Nanobody variants against a HicB family antitoxin

The target was a type II toxin-antitoxin system HicB family antitoxin, possibly a single domain of it.

Target sequence: MVDQYSIRIHIEEVENGQYLATSDEIPGLIAQGRTIEEAMEIAHDVARRLLESYKEHGDPLPDGLRRAKPGIDLDIAVTA

Starting nanobody, numbered sequentially along the chain: QVQLVESGGGSVQAGGSLRLSCAASGSSFIINKIGWYRQAPGKQRELVAAIILGAPPRYADFVKGRFTISRDNAKNTVYLQMNSLKPEDTAVYYCKALVVRLGDHLGAGDYWGQGTQVTVSS

Computed backbone of the complex, before any changes:
């Protein structure tokens, strides 16, 4: 079993019509996708890799990182 | 695709210095994290130093102030200045980067260089 964390990300449309994902909670989390869904997917992958890096280095996780709650409500972007 | 190329390795006497470089090249990308690892014969690969974008540099305990990692964002290059070298620093030094590709080939990935040999003689 692995720990799960909740990470707040910000996604905004950038000039080329793609979406940039960032987070104030994890230094180094920057990703970009062609849709909001893709940006979220790549940001999730980057976040996982960064957290694995902290563990590998023996560094403490970023301050204020929150463990995932048993239940959550989400809004999702759907392309149709 | 992204390619990492190390340089600056070689042989040096104990107490000497070397400066390693790792240049990243390829299509448009962001380097989210980059750092140096080393592997001596018969040992596991270990972290030496790393920079995560937006965070201070991190060093392994054995470095004890002898090495300095730095980054030139304009050149997409990371340096490892290695001073007061000891025979136990002998290893192959690898550059590793966590990269987000941009443009037509989006996605995250970890990339390794081929390594550069550092040999420190007594």
């Amino acid at each position: 079993m692995v720990d799960q964390y909740s990470i707040r990300i910000h996604i905004e449309e950038v000039e080329n019509g793609q979406y940039l994902a960032t987070s104030d909670e994890i230094p180094g989390l920057i990703a970009q996708g062609r849709t909001i869904e893709e940006a979220m997917e790549i940001a999730h992958d980057v976040a996982r890799r960064l957290l694995e890096s902290y563990k590998e280095h023996g560094d403490p996780l970023p301050d204020g990182l929150r463990r995932a709650k048993p239940g959550i409500d989400l809004d999702i972007a759907v392309t149709a | 695709q992204v390619q990492l190329v190390e340089s600056g390795g070689g042989s040096v006497q104990a107490g000497g210095s070397l400066r390693l470089s790792c240049a990243a090249s390829g299509s448009s990308f962001i380097i989210n994290k980059i750092g140096w690892y080393r592997q001596a014969p018969g040992k596991q690969r270990e972290l030496v130093a790393a920079i995560i974008l937006g965070a201070p540099p991190r060093y392994a305990d054995f470095v004890k102030g002898r090495f300095t990692i730095s980054r030139d964002n304009a050149k997409n290059t990371v340096y490892l200045q290695m001073n007061s070298l000891k025979p136990e620093d002998t290893a192959v030094y690898y550059c590793k980067a966590l990269v987000v590709r941009l443009g037509d080939h989006l996605g995250a990935g970890d990339y390794w260089g081929q390594g550069t040999q550092v040999t420190v003689s007594s």

Nothing was measured in an assay; all structures and effects on binding are a model's predictions.

1. The starting nanobody served as the first working design, the best so far against which a variant was compared. G107S added a small polar side chain to a CDR3 glycine that grazed target I42. Predicted binding was about the same, and the mutation was not kept. Serine also only brushed I42, although new contacts appeared nearby, from binder V100, G103 and A108 to target I42, Q18 and D45, respectively. There seemed to be room for a small residue here.

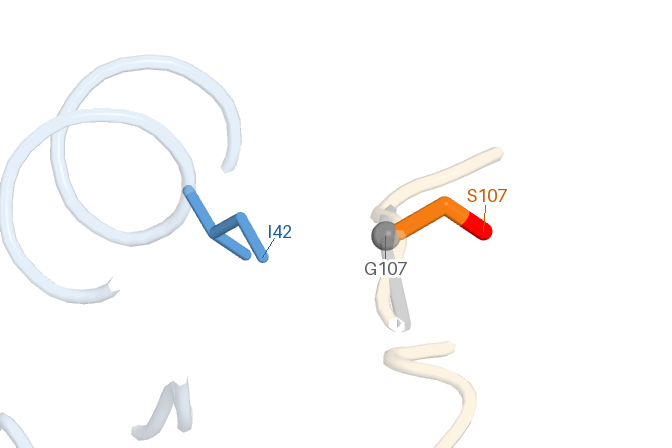
G107S beside target I42, with the old side chain in gray, the new one in orange and target residues in blue. These views use one predicted model apiece and draw its polar contacts as dashes; a bond that most other predictions lack is treated as absent in the text.

2. A108G removed a CDR3 methyl group that lay lightly against target I42, D45, V46 and R49. The mutation was predicted to diminish binding and was dropped. The variant could not be placed reliably on the target. Alanine may have mattered more than its faint contacts suggested, either by covering the helix surface or by keeping the loop less flexible than glycine would.

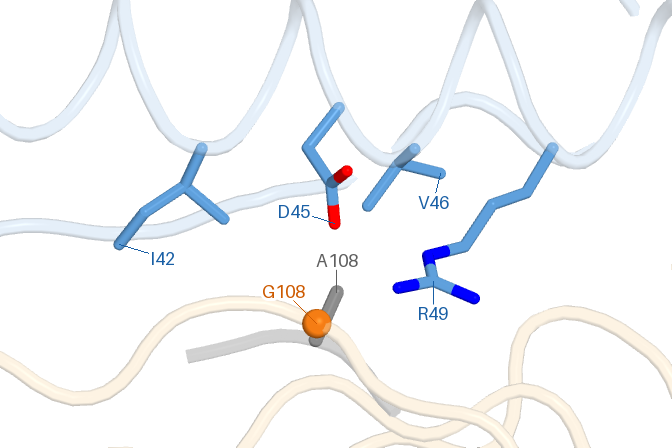
A108G with target I42, D45, V46 and R49.

3. I52L in CDR2 was combined with L102D and L106I in CDR3. Binder I52 had packed against target P27, L50 and Y54, while L102 rested on target Q32 and L106 on target G33 and R34. Together they were predicted to diminish binding sharply, and none was retained. No dependable binding position emerged. Altered branching at two packing sites and a new charge at the third were all plausible causes, which this variant could not separate.

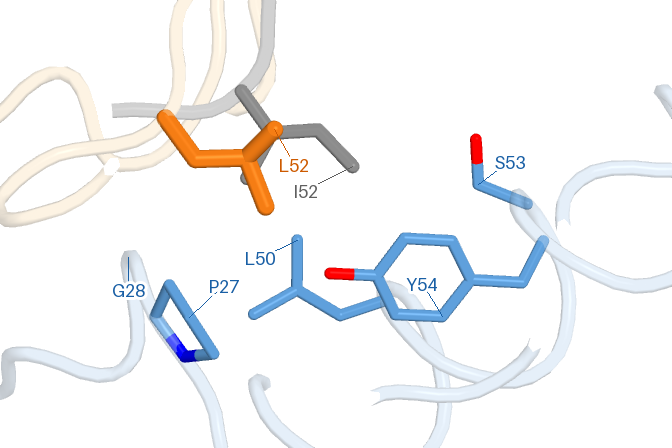
I52L with target P27, G28, L50, S53 and Y54.

4. N32Y replaced a CDR1 asparagine that hydrogen-bonded to the backbone of target G28 and I30. Predicted binding diminished, so asparagine stayed. The modelled arrangement of the complex was uncertain. A short amide is well suited to meeting exposed backbone groups, and the much larger tyrosine probably could not make the same bonds in that space.

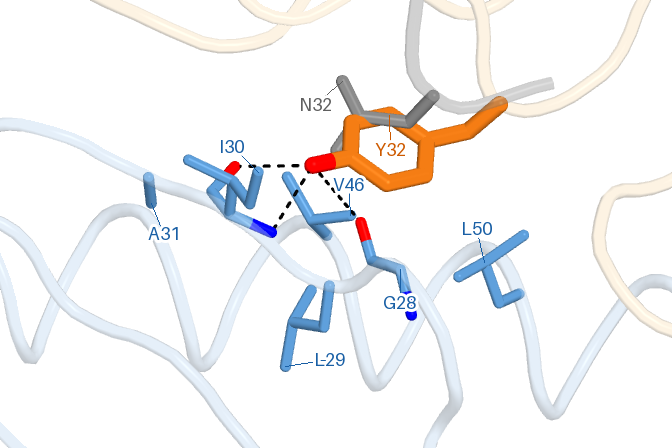
N32Y with target G28, L29, I30, A31, V46 and L50.

5. K33T shortened a CDR1 lysine that packed on target S53 and hydrogen-bonded to both S53 and H57. This was predicted to diminish binding, and the working design was left alone. Threonine made only glancing contact with target L50. It was probably too short to reach the polar groups near the end of the target helix.

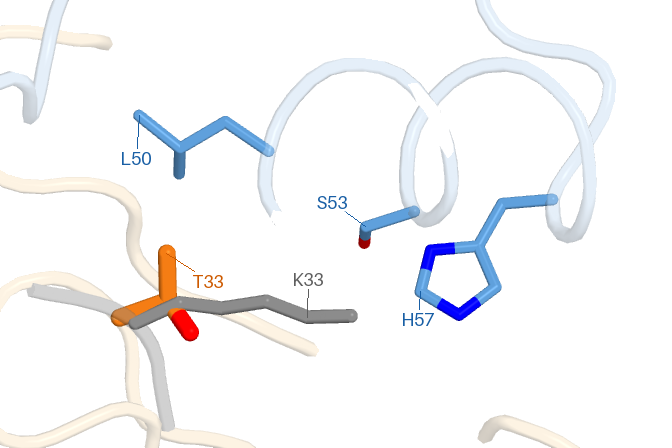
K33T with target L50, S53 and H57.

6. This variant carried L53W in CDR2 with L98S and L106F in CDR3. Binder L53 had formed a backbone-to-backbone hydrogen bond with target G28 and packed on target I30; L98 lay against target R49 and L50, and L106 against target G33 and R34. Predicted binding hardly moved, and the set was not adopted. W53 kept the backbone bond but lost the packing, and S98 had no lasting contact. F106 extended its reach to target Q18 and E38, while binder V100 gained target I42 and binder A108 gained target D45 and R49. Gains and losses may have cancelled.

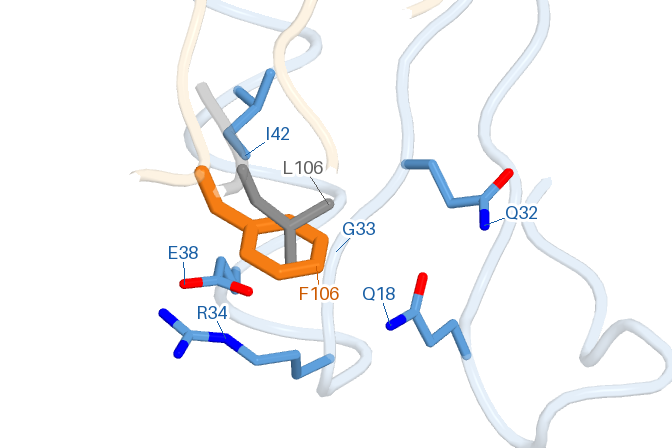
L106F with target Q18, Q32, G33, R34, E38 and I42.

7. A55I in CDR2 came with V100I and L106Y in CDR3. Binder A55 had skimmed target P27, V100 had packed on target A31, and L106 on target G33 and R34. The combination was predicted to diminish binding greatly and was discarded. It gave no trustworthy model of the complex. All three side chains grew, so crowding was possible, but the phenylalanine in variant 6 suggested that a ring at 106 was not in itself the obstacle.

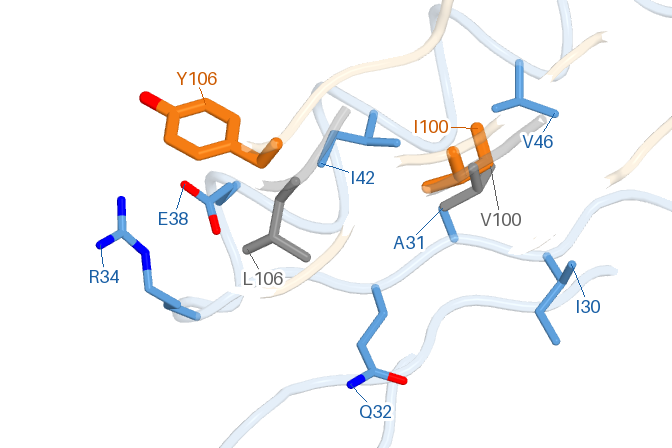
L106Y and V100I with target I30, A31, Q32, R34, E38, I42 and V46.

8. I52V trimmed one carbon from the CDR2 residue that sat against target P27, L50 and Y54. Binding was predicted to remain much as before, and isoleucine stayed. Valine held on to P27 but no longer packed on the two helix residues. Those contacts were apparently dispensable when a compact, branched hydrophobic residue still occupied the site.

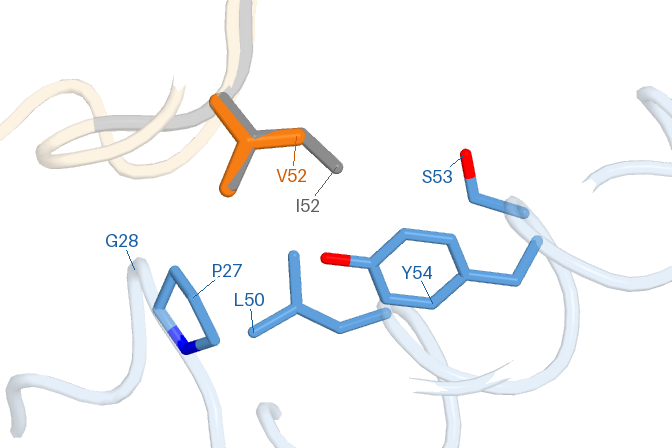
I52V with target P27, G28, L50, S53 and Y54.

9. N32M in CDR1 was paired with V100P and G107A in CDR3. Binder N32 had bonded to the backbone of target G28 and I30, V100 had packed on target A31, and G107 had just reached target I42. A large drop in binding was predicted, and the mutations were set aside. The nanobody had no well-defined placement. Methionine cannot reproduce an amide's hydrogen bonds, which fitted the result for N32Y, but proline could also have distorted CDR3.

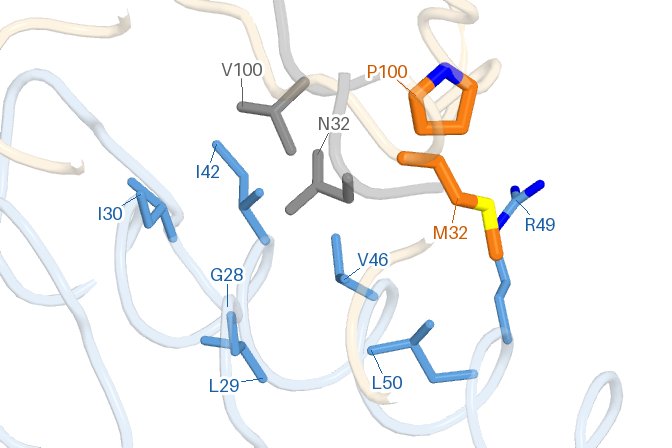
N32M and V100P with target G28, L29, I30, I42, V46, R49 and L50.

10. L102S, G107R and D110L all fell in CDR3. Binder L102 had rested on target Q32, G107 had grazed target I42, and D110 had formed a salt bridge with target R49. The three were predicted to diminish binding severely and were not carried forward. How this variant would sit on the target was unresolved. Less packing at 102, a bulky arginine at 107 and the removal of the acid at 110 could each have contributed.

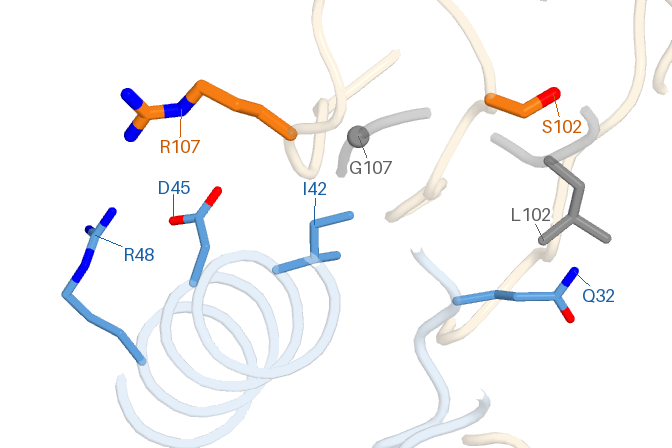
G107R and L102S with target Q32, I42, D45 and R48.

11. K33E in CDR1 and R58N in CDR2 each removed a positive charge. Binder K33 had hydrogen-bonded to target S53 and H57, and R58 had packed against target D59 and formed a salt bridge with it. The pair was predicted to boost binding and became the working design. E33 kept a hydrogen bond to S53, while N58 packed on H57 and hydrogen-bonded to D59. Binder V100 also gained packing on target I42. Set beside K33T, this suggested that position 33 needed polar reach more than a positive charge, although neither mutation was tested alone.

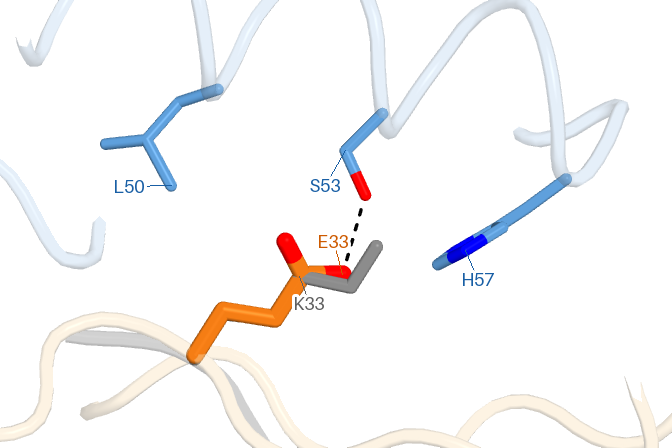
K33E with target L50, S53 and H57.

12. G107M put a long hydrophobic side chain on the CDR3 glycine that lightly contacted target I42. Predicted binding diminished steeply, so glycine remained. No convincing arrangement of the two proteins was found. Since serine had been tolerated, the likely problem was a lack of space between the loop and the target helix, which could also have affected the arginine in variant 10.

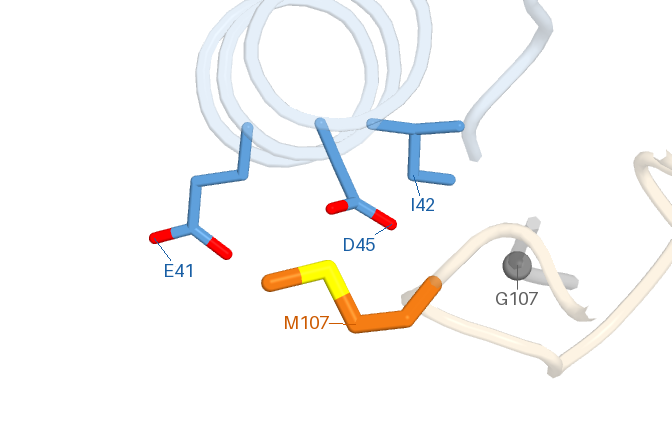
G107M with target E41, I42 and D45.

13. L106P changed the CDR3 leucine that packed on target G33 and R34. The mutation was predicted to boost binding and joined the working design. Proline kept those contacts and added target E38, and the backbone of binder G103 gained a hydrogen bond to target Q18. Phenylalanine had also reached E38, in a variant with no net gain, so proline's advantage may have come from holding the loop in a shape that suited this surface.

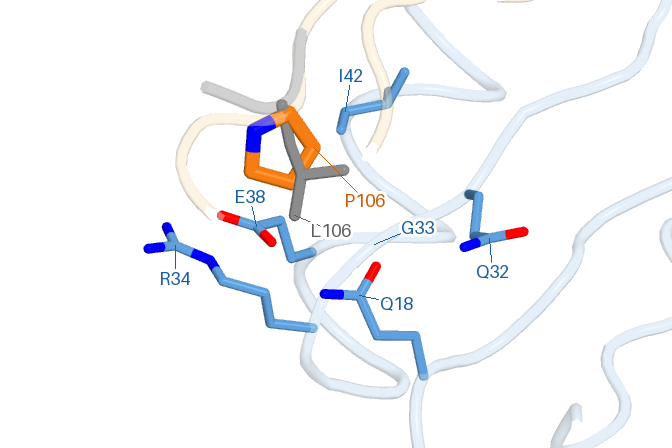
L106P with target Q18, Q32, G33, R34, E38 and I42.

14. A50S and N58R in CDR2, the latter restoring the original arginine, were combined with D110Y in CDR3. Binder A50 had brushed target H57, N58 had packed on H57 and hydrogen-bonded to target D59, and D110 had formed a salt bridge with target R49. A further boost in binding was predicted, and all three were kept. S50 hydrogen-bonded to H57. R58 regained its salt bridge with D59, packed on H57 and target S53, and hydrogen-bonded to S53. Y110 packed on R49, as aromatic rings often do with arginine, and binder N32 gained packing on target V46. The fuller polar network around H57 may have helped, but no single mutation could be credited.

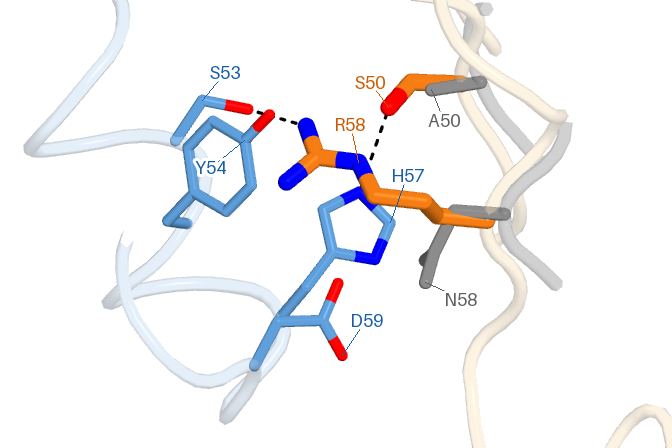
N58R and A50S with target S53, Y54, H57 and D59.

15. I52Y enlarged the CDR2 residue packed against target P27, L50 and Y54, while Y110F removed the hydroxyl from the CDR3 ring lying on target R49. This variant was predicted to diminish binding greatly and was rejected. Y52 lost L50, packed on P27, Y54 and target D59, and hydrogen-bonded to target H57 and D59. F110 stayed on R49. Binder R58 gained packing on D59, and binder K96 formed a salt bridge with target E56. However, binder N32, R58 and G103 lost their packing on target V46, hydrogen bond to target S53 and hydrogen bond to target Q18, respectively. The larger residue at 52 may have shifted the whole interface, though Y110F could not be excluded as a cause.

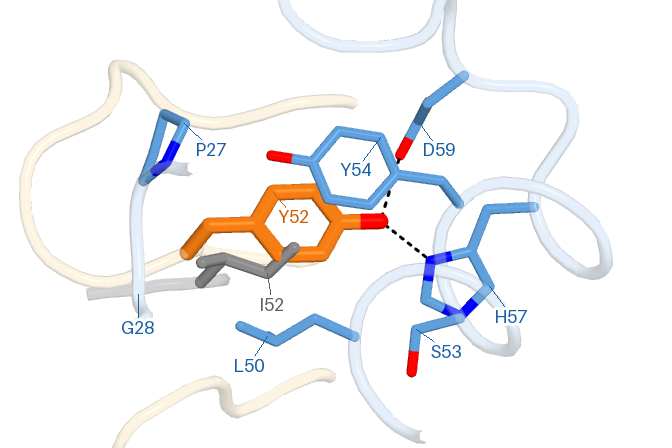
I52Y with target P27, G28, L50, S53, Y54, H57 and D59.

16. L98I moved the branch point of a CDR3 side chain that packed on target R49 and L50. No real change in binding was predicted, and leucine was retained. Isoleucine covered the same residues, while binder A108 gained packing on target D45 and binder Y110 a hydrogen bond to target E52. The site appeared to accept either shape, and the extra contacts brought no evident benefit.

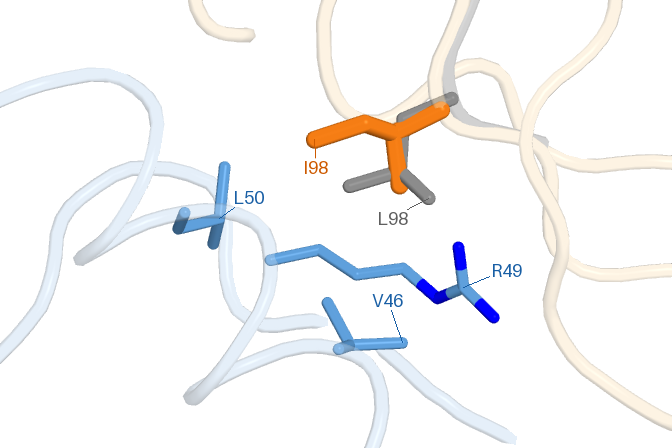
L98I with target V46, R49 and L50.

17. V100M lengthened a CDR3 residue that, in the working design, packed on target A31 and I42. Predicted binding stayed level, so the mutation was not taken up. Methionine preserved both contacts and also reached target Q32. Its flexibility probably let it fit without offering much that valine did not.

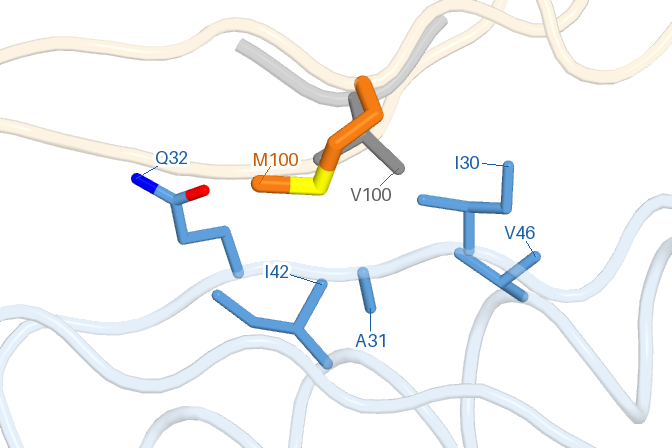
V100M with target I30, A31, Q32, I42 and V46.

18. D104Q exchanged an acid for a neutral amide at a CDR3 position whose backbone hydrogen-bonded to target R34. Binding was predicted to be essentially unchanged, and aspartate stayed. Glutamine made the same bond, as might be expected of a contact that did not involve the binder's side chain.

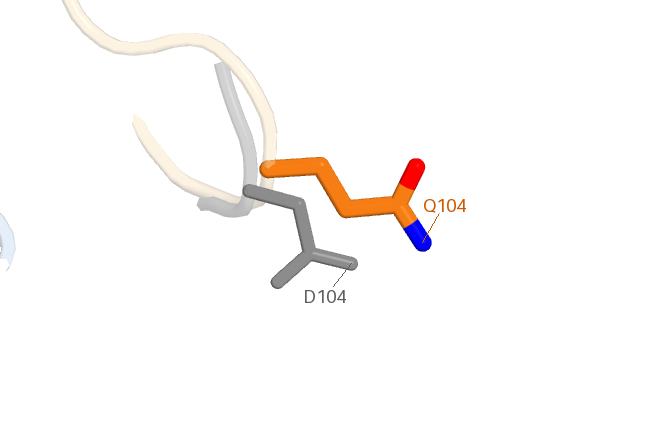
D104Q, with no target residue near enough to be drawn.

The best design overall came from variant 14 and differed from the start by K33E, A50S, L106P and D110Y, position 58 having returned to arginine. Its interface was modelled with confidence, and it was predicted to bind far better than the starting nanobody.

Final sequence: QVQLVESGGGSVQAGGSLRLSCAASGSSFIINEIGWYRQAPGKQRELVASIILGAPPRYADFVKGRFTISRDNAKNTVYLQMNSLKPEDTAVYYCKALVVRLGDHPGAGYYWGQGTQVTVSS

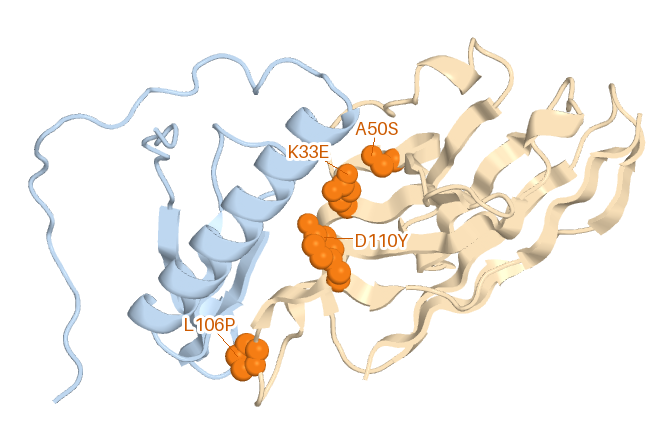
The final complex, with the target in pale blue, the binder in pale orange and side chains that differ from the start as orange spheres.

The predictions favored polar side chains around the end of the target helix. Binder E33 hydrogen-bonded to target S53, S50 to target H57 and framework Y37 to target E56, while R58 linked target S53, H57 and D59. Framework L47 added packing on target E56 and H57. Along the target's backbone at G28 and I30, the preferred partners were a short amide at binder 32 and the main chain of binder L53.

Modest hydrophobic residues suited the packing sites: isoleucine or valine at binder 52 against target P27, leucine or isoleucine at 98 against target R49 and L50, and valine or methionine at 100 against target A31 and I42. Binder I30 and L102 rested on target I30 and Q32, respectively. Proline at binder 106, facing target G33, R34 and E38, was the only mutation predicted to boost binding on its own. Tyrosine at 110 lay on target R49 in the best design, so a salt bridge there appeared optional, and binder 103 and 104 contributed through their backbones.

The predictions argued against tyrosine at binder 32, a short threonine at 33, a long side chain at 107 and glycine at 108. Tyrosine at 52 was also suspect, though it was seen only alongside another mutation. Overall, they favored compact packing residues, a restrained CDR3 and polar groups able to reach target S53, H57 and D59.